The second of two neighboring cysteines sits at the start of a helix in monothiol glutaredoxin-S5 from Pentapetalae, marking one end of the site that an 86-residue minibinder covers. All structures here are generated by a model, and every effect on binding is computed from them rather than measured.

Target sequence: MENLQKMISEKSVVIFSKNSCCMSHTIKTLFLDFGVNPTIYELDEINIGREIEQALAQLGCSPTVPVVFIGGQLVGGANQVMSLHLNRSLVPMLKRAGALWL

Starting binder: MKEFFEKMVRMLAVKGMSEDEFKEVLEQAKELIEELAEDDEDDEFVREFKEQFQQLMDLAKKADPSDLRFFIKLFKSFFRFVADRS

Co-folded model of the target and the binder:
Amino acid sequence: MENLQKMISEKSVVIFSKNSCCMSHTIKTLFLDFGVNPTIYELDEINIGREIEQALAQLGCSPTVPVVFIGGQLVGGANQVMSLHLNRSLVPMLKRAGALWL
Amino acid sequence: MKEFFEKMVRMLAVKGMSEDEFKEVLEQAKELIEELAEDDEDDEFVREFKEQFQQLMDLAKKADPSDLRFFIKLFKSFFRFVADRS
Repeated sequence: MENLQKMISEKSVVIFSKNSCCMSHTIKTLFLDFGVNPTIYELDEINIGREIEQALAQLGCSPTVPVVFIGGQLVGGANQVMSLHLNRSLVPMLKRAGALWL
Repeated sequence: MKEFFEKMVRMLAVKGMSEDEFKEVLEQAKELIEELAEDDEDDEFVREFKEQFQQLMDLAKKADPSDLRFFIKLFKSFFRFVADRS
């Protein structure tokens, strides 16, 4: 849990993903297209990946990736991110977090 | 499988694609994905891929025409990933 809190608080956009997941790749590409370079943790590659998955489950986010945090706040998975964009709320949220200028 | 998804990426790369043309590409992809899931019913990757494709389709159906270029990029990225993993 302490590792998760540190990871989400240090960067403006944090994505927990897996290299095996198509949707995680799609969401990463979405942020890059906005001009945002997210901090990405591939849970299937890092040695604390299982610990992080357990911590995410305690927040109600598991079992699926991607899991996205913006400005230290849980946004949710791919559906939540895309819904924010379609409601025109994602870019303002990125600006408030300092991830995006203008 | 790889060739199929590479074809989908090429179709989505057409500059100036209209909303109607995009819908036709997605319908072709849906039909072929359904056939793949029937042929490989025990393949976990295919089942997960089909579910994720359906999630994107559901979001695209709610989309406004102004989001056309956004969804074209999303599906192109999605199919590229599947092709590279095939």

The binder's third and fourth helices reach from that cysteine, the target's Cys22, across its Thr26 and Met82 to its Asp33 and Arg88. Each step mutates the reference, meaning the best design so far, and is compared with it.

## Step 1: Two phenylalanines

What does F45I+F71Y do, when binder Phe45 (third helix) touches target Cys22 and binder Phe71 (fourth helix) touches target Leu86? The pair is predicted to be harmful. The model cannot place this binder reliably, so no contacts explain the loss.

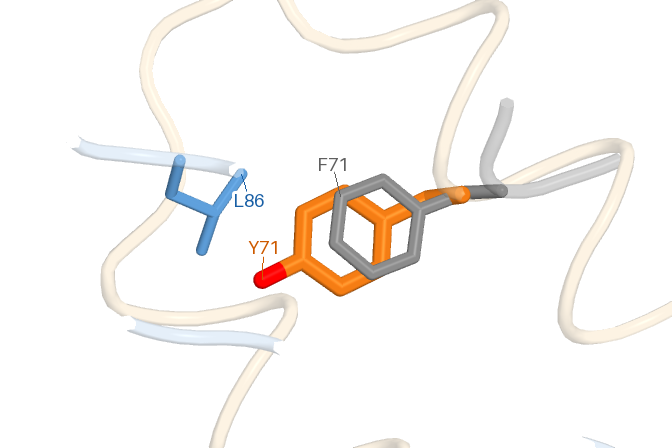
F71Y beside target Leu86, with the old side chain gray, the new one orange and the target blue. Only one of the repeated predictions is pictured each time, with dashes for its possible hydrogen bonds; the discussion ignores those that don't recur across predictions.

## Step 2: Position 70

Binder Phe70, in the fourth helix, rests against target Leu30 and His85, so how does F70Y fare? Computed binding goes down. No trustworthy arrangement emerges, though the site may lack room for an enlarged aromatic side chain.

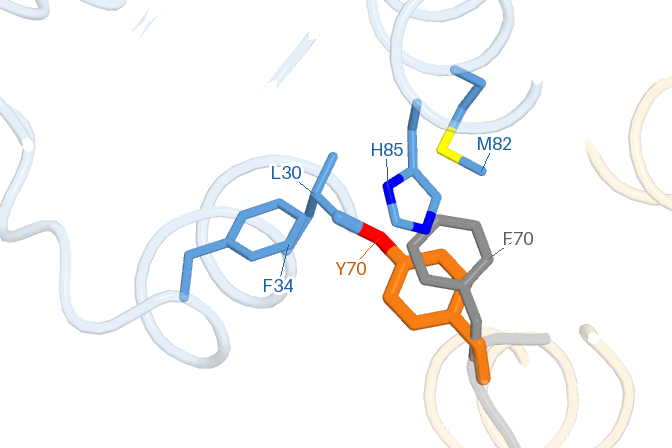
F70Y with target Leu30, Phe34, Met82 and His85.

## Step 3: Position 49

Does F49L matter, given that this third-helix ring only grazes target Cys22? It is predicted to be harmless, but is not kept. Leucine makes no lasting target contact, suggesting that the ring contributes little here.

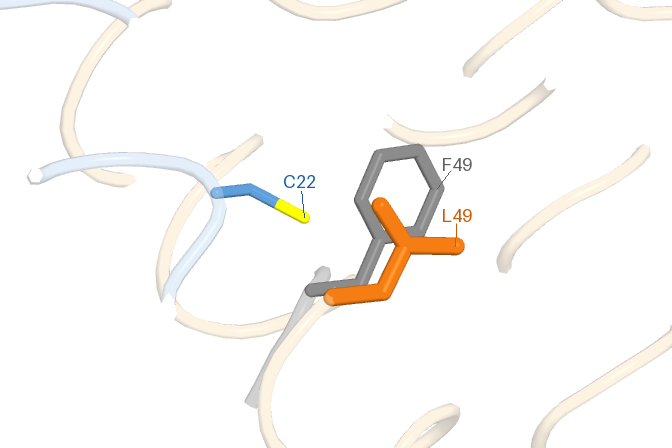
F49L near target Cys22.

## Step 4: Two backbone partners

What follows Q52H+R85F, when binder Gln52 and Arg85 hydrogen-bond to the target backbone at Met23 and Asn19, respectively? Computed binding holds about level, and the reference stays. Both bonds disappear, but histidine lies against target Met23 and phenylalanine against target Ser20, perhaps compensating.

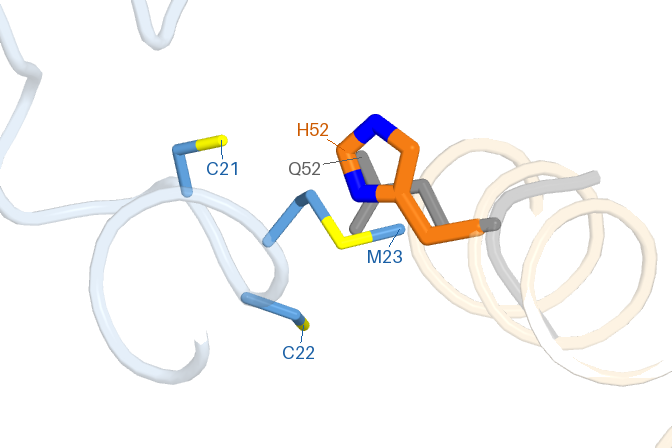
Q52H with target Cys21, Cys22 and Met23.

## Step 5: Along the third helix

How about Q52D+L59F, replacing that same glutamine and a leucine that touches target Met82? This design is predicted to bind more tightly and becomes the reference. Aspartate keeps the bond to target Met23, while phenylalanine spans target Asn79, Met82 and Leu86. A negative charge generally suits the start of a helix, where Met23 lies, and a ring covers more surface, so either mutation could be responsible.

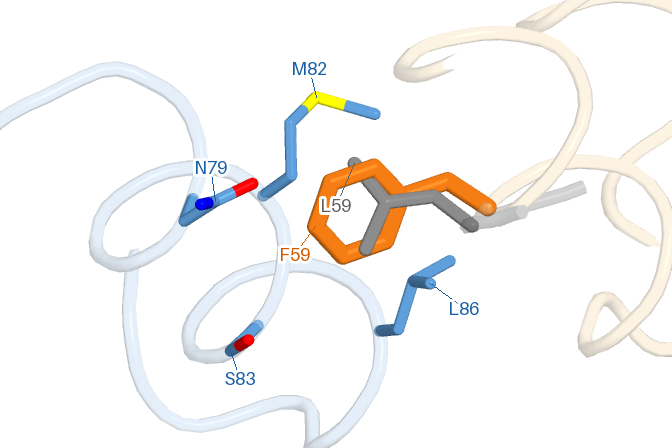
L59F with target Asn79, Met82, Ser83 and Leu86.

## Step 6: Larger side chains

With binder Asp52 bonded to target Met23, and fourth-helix Phe81 against target Cys21, Cys22 and His25, what does D52E+F81W bring? It is predicted to impair binding. Glutamate adds a hydrogen bond to target Thr26, but tryptophan loses Cys21, and binder Gln55 loses its bond to target Asn79. The added bulk may shift the helices.

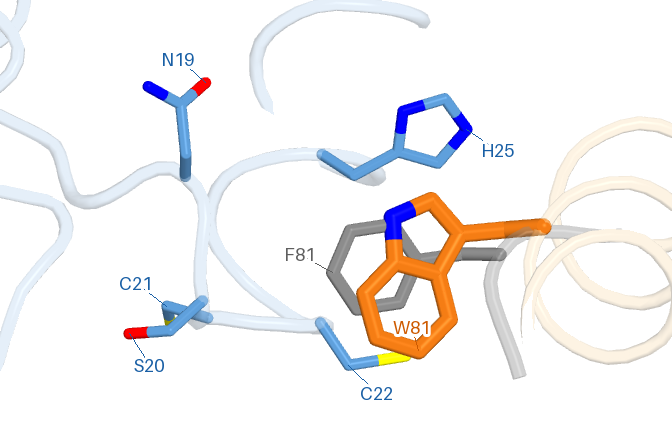
F81W with target Cys21, Cys22 and His25.

## Step 7: Threonine at 70

What happens when F70T removes the ring now touching target Leu30, Met82 and His85? It is predicted to boost binding greatly, and is carried forward. Threonine hydrogen-bonds to target Asp33, and binder Asp67 gains a bond to target His85. A small polar residue probably suits this edge better than either ring tried, letting its neighbors settle.

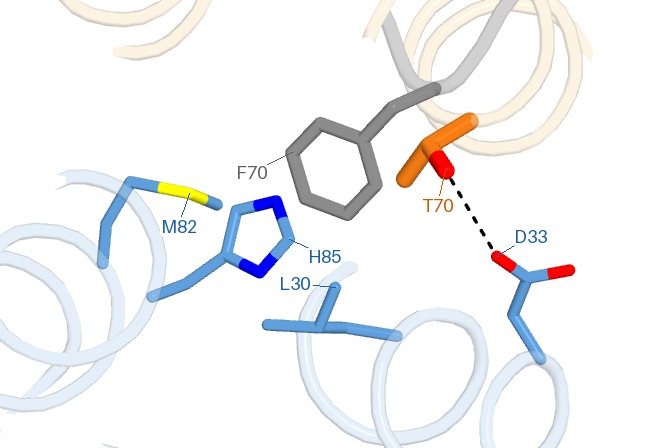
F70T with target Leu30, Asp33, Met82 and His85.

## Step 8: Positions 55 and 59

Binder Gln55 touches target Met23 and bonds to Asn79, while binder Phe59 covers target Asn79 and Met82, so what does Q55E+F59L do? The variant is predicted to bind more weakly. Glutamate keeps the bond, but leucine reaches only Met82, and binder Thr70 lets go of target Asp33. Either lost ring coverage or the added charge could be the cause.

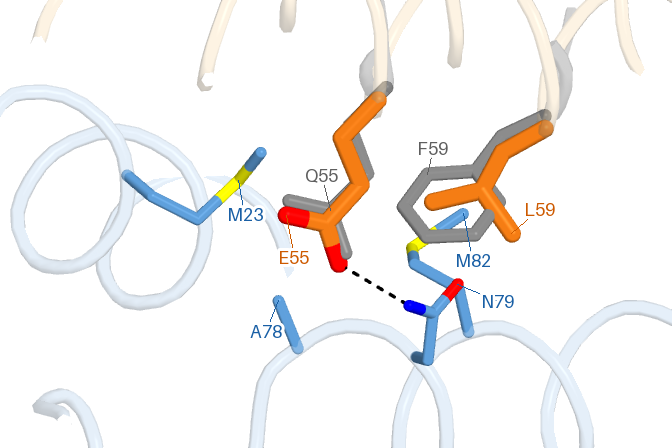
Q55E+F59L with target Met23, Ala78, Asn79 and Met82.

## Step 9: An amide at 67

How does D67Q fare, when this fourth-helix aspartate hydrogen-bonds to target His85 and forms a salt bridge with target Arg88? Computed binding hardly moves, leaving the reference in place. Glutamine bonds to the target backbone at His85 and Leu86, apparently offsetting the lost charge pair.

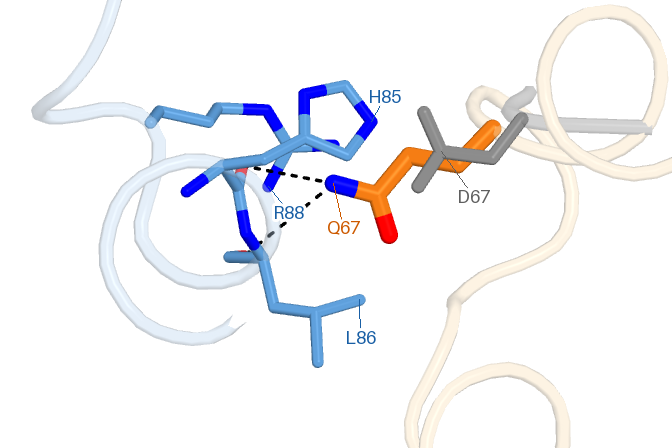
D67Q with target His85, Leu86 and Arg88.

## Step 10: Position 77

Binder Ser77, in the fourth helix, hydrogen-bonds to target Thr29, so what comes of S77A? The mutation is predicted to be harmless, though it is not adopted. Alanine still nestles against Thr29, suggesting that fit matters more than the hydroxyl.

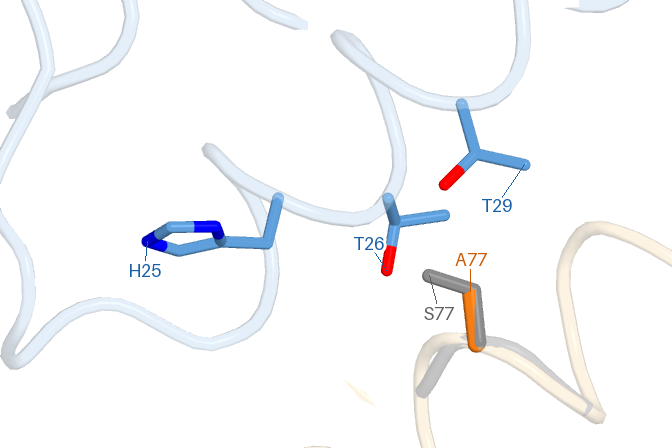
S77A with target His25, Thr26 and Thr29.

## Step 11: A charge at 66

What does S66E change, where the binder's serine only brushes target Arg88? Predicted binding is about the same, and serine stays. Glutamate does form a salt bridge with Arg88, but competition from water may leave it worth little.

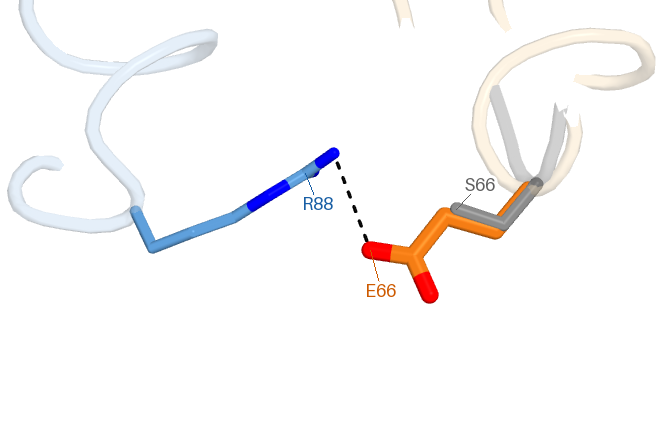
S66E beside target Arg88.

## Step 12: Alanine and arginine

With binder Leu56 against target Thr26, and binder Phe81 over target Ser20, Cys21, Cys22 and His25, how does L56A+F81R fare? Computed binding goes down sharply. Alanine merely skims target Met23, while arginine bonds to the backbone of target Asn19 but leaves Ser20 and Cys21. Lost nonpolar contact at either position is a plausible cause.

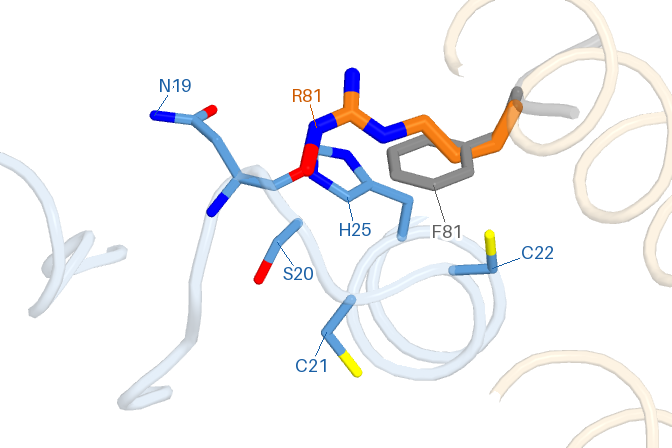
F81R with target Asn19, Cys21, Cys22 and His25.

## Step 13: Rings at 56 and 81

What if the same leucine by target Thr26 and phenylalanine by the target cysteines undergo L56F+F81Y? This is predicted to diminish binding severely. The new phenylalanine touches target Met23 and Thr26, and tyrosine bonds to the backbone of target Asn19. As in the previous step, binder Asp52 loses its bond to Met23, hinting that this region is sensitive to side-chain shape.

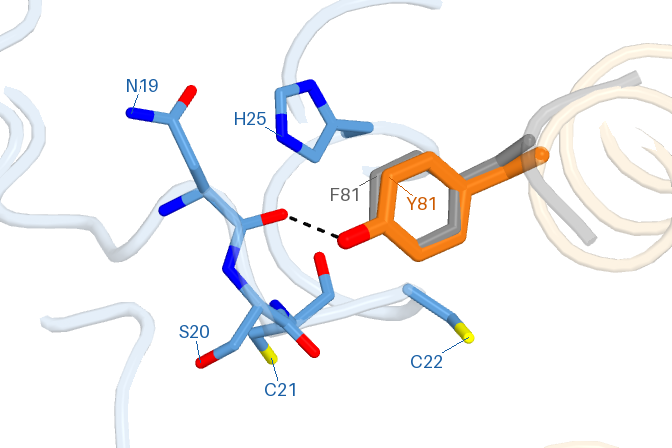
F81Y with target Asn19, Cys21, Cys22 and His25.

## Step 14: A loop and a helix

What results from D40H+F78M, when the binder's loop residue Asp40 has no stable target contact and its fourth-helix Phe78 leans on target Cys22? The pair is predicted to improve binding and joins the reference. Histidine finds no steady partner, and methionine keeps Cys22. Binder Phe49 now meets that cysteine too, while binder Phe71 and Leu74 regain target Met82. Flexible methionine may allow closer seating, although an indirect effect of the loop mutation remains possible.

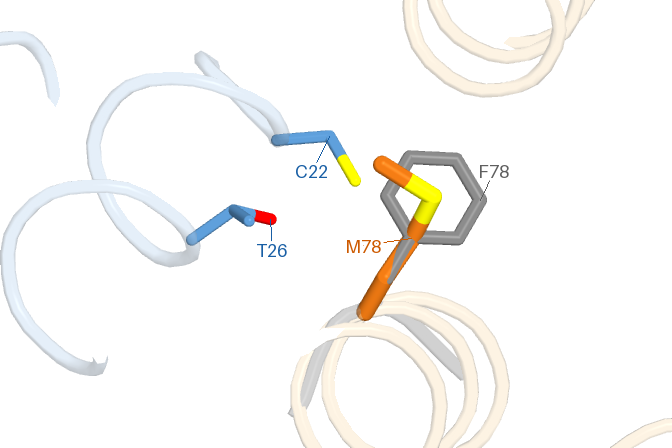
F78M with target Cys22 and Thr26.

## Step 15: Moving a charge

Binder Ser66 now hydrogen-bonds to target Arg88, and binder Asp67 engages target His85 and Arg88, so what does S66D+D67Q do? It leaves computed binding essentially unchanged and is set aside. The salt bridge moves to binder Asp66, while glutamine touches target Leu86 and bonds to the His85 backbone, seemingly an even trade.

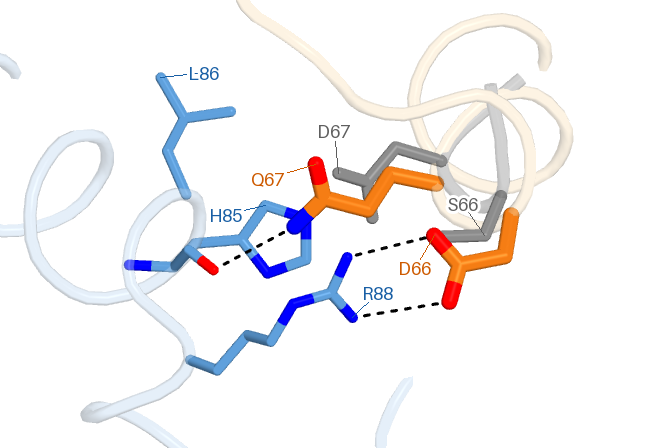
S66D+D67Q with target His85, Leu86 and Arg88.

## Step 16: Positions 67 and 74

How does D67N+L74Y fare, replacing that same aspartate and a fourth-helix leucine set among target Thr26, Thr29, Leu30 and Met82? It is predicted to be very harmful. Asparagine loses target His85 and Arg88 and scarcely reaches Leu86, while tyrosine bonds to His85 but gives up Thr29. Crowding at the center, lost polar links at the edge, or both may explain it.

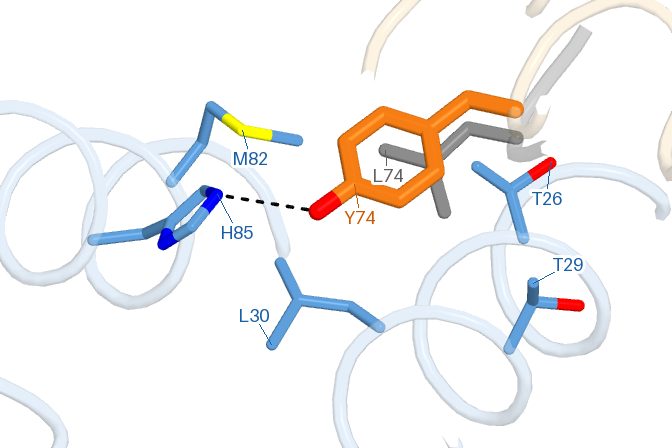
L74Y with target Thr26, Thr29, Leu30, Met82 and His85.

## What the predictions favor

The best design carries D40H+Q52D+L59F+F70T+F78M. Its interface is modelled with confidence, and it is predicted to bind far more tightly than the start.

Final binder: MKEFFEKMVRMLAVKGMSEDEFKEVLEQAKELIEELAEDHEDDEFVREFKEDFQQLMDFAKKADPSDLRTFIKLFKSMFRFVADRS

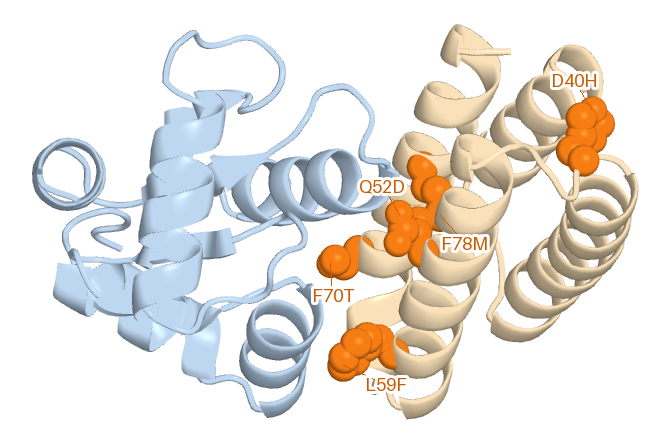
The final complex, with the target pale blue, the binder pale orange and side chains that differ from the start as orange spheres.

The predictions favor nonpolar cover for the target's cysteines, from binder Met78 and Phe81, and for its surface around Thr26, Met82 and Leu86, from binder Leu56, Phe59, Phe71 and Leu74. Short polar side chains flank this core: binder Asp52 at the backbone of target Met23, and binder Thr70 facing target Asp33. Only the threonine's benefit is isolated by a single mutation.

Binder positions 49, 66, 67 and 77 tolerate some variation, and an extra salt bridge to target Arg88 brings no predicted gain. The predictions argue against an aromatic ring at binder position 70. With less certainty, because those mutations come in pairs, they also argue against replacing binder Phe81, resizing Leu56, shrinking Phe59 or putting tyrosine at 74.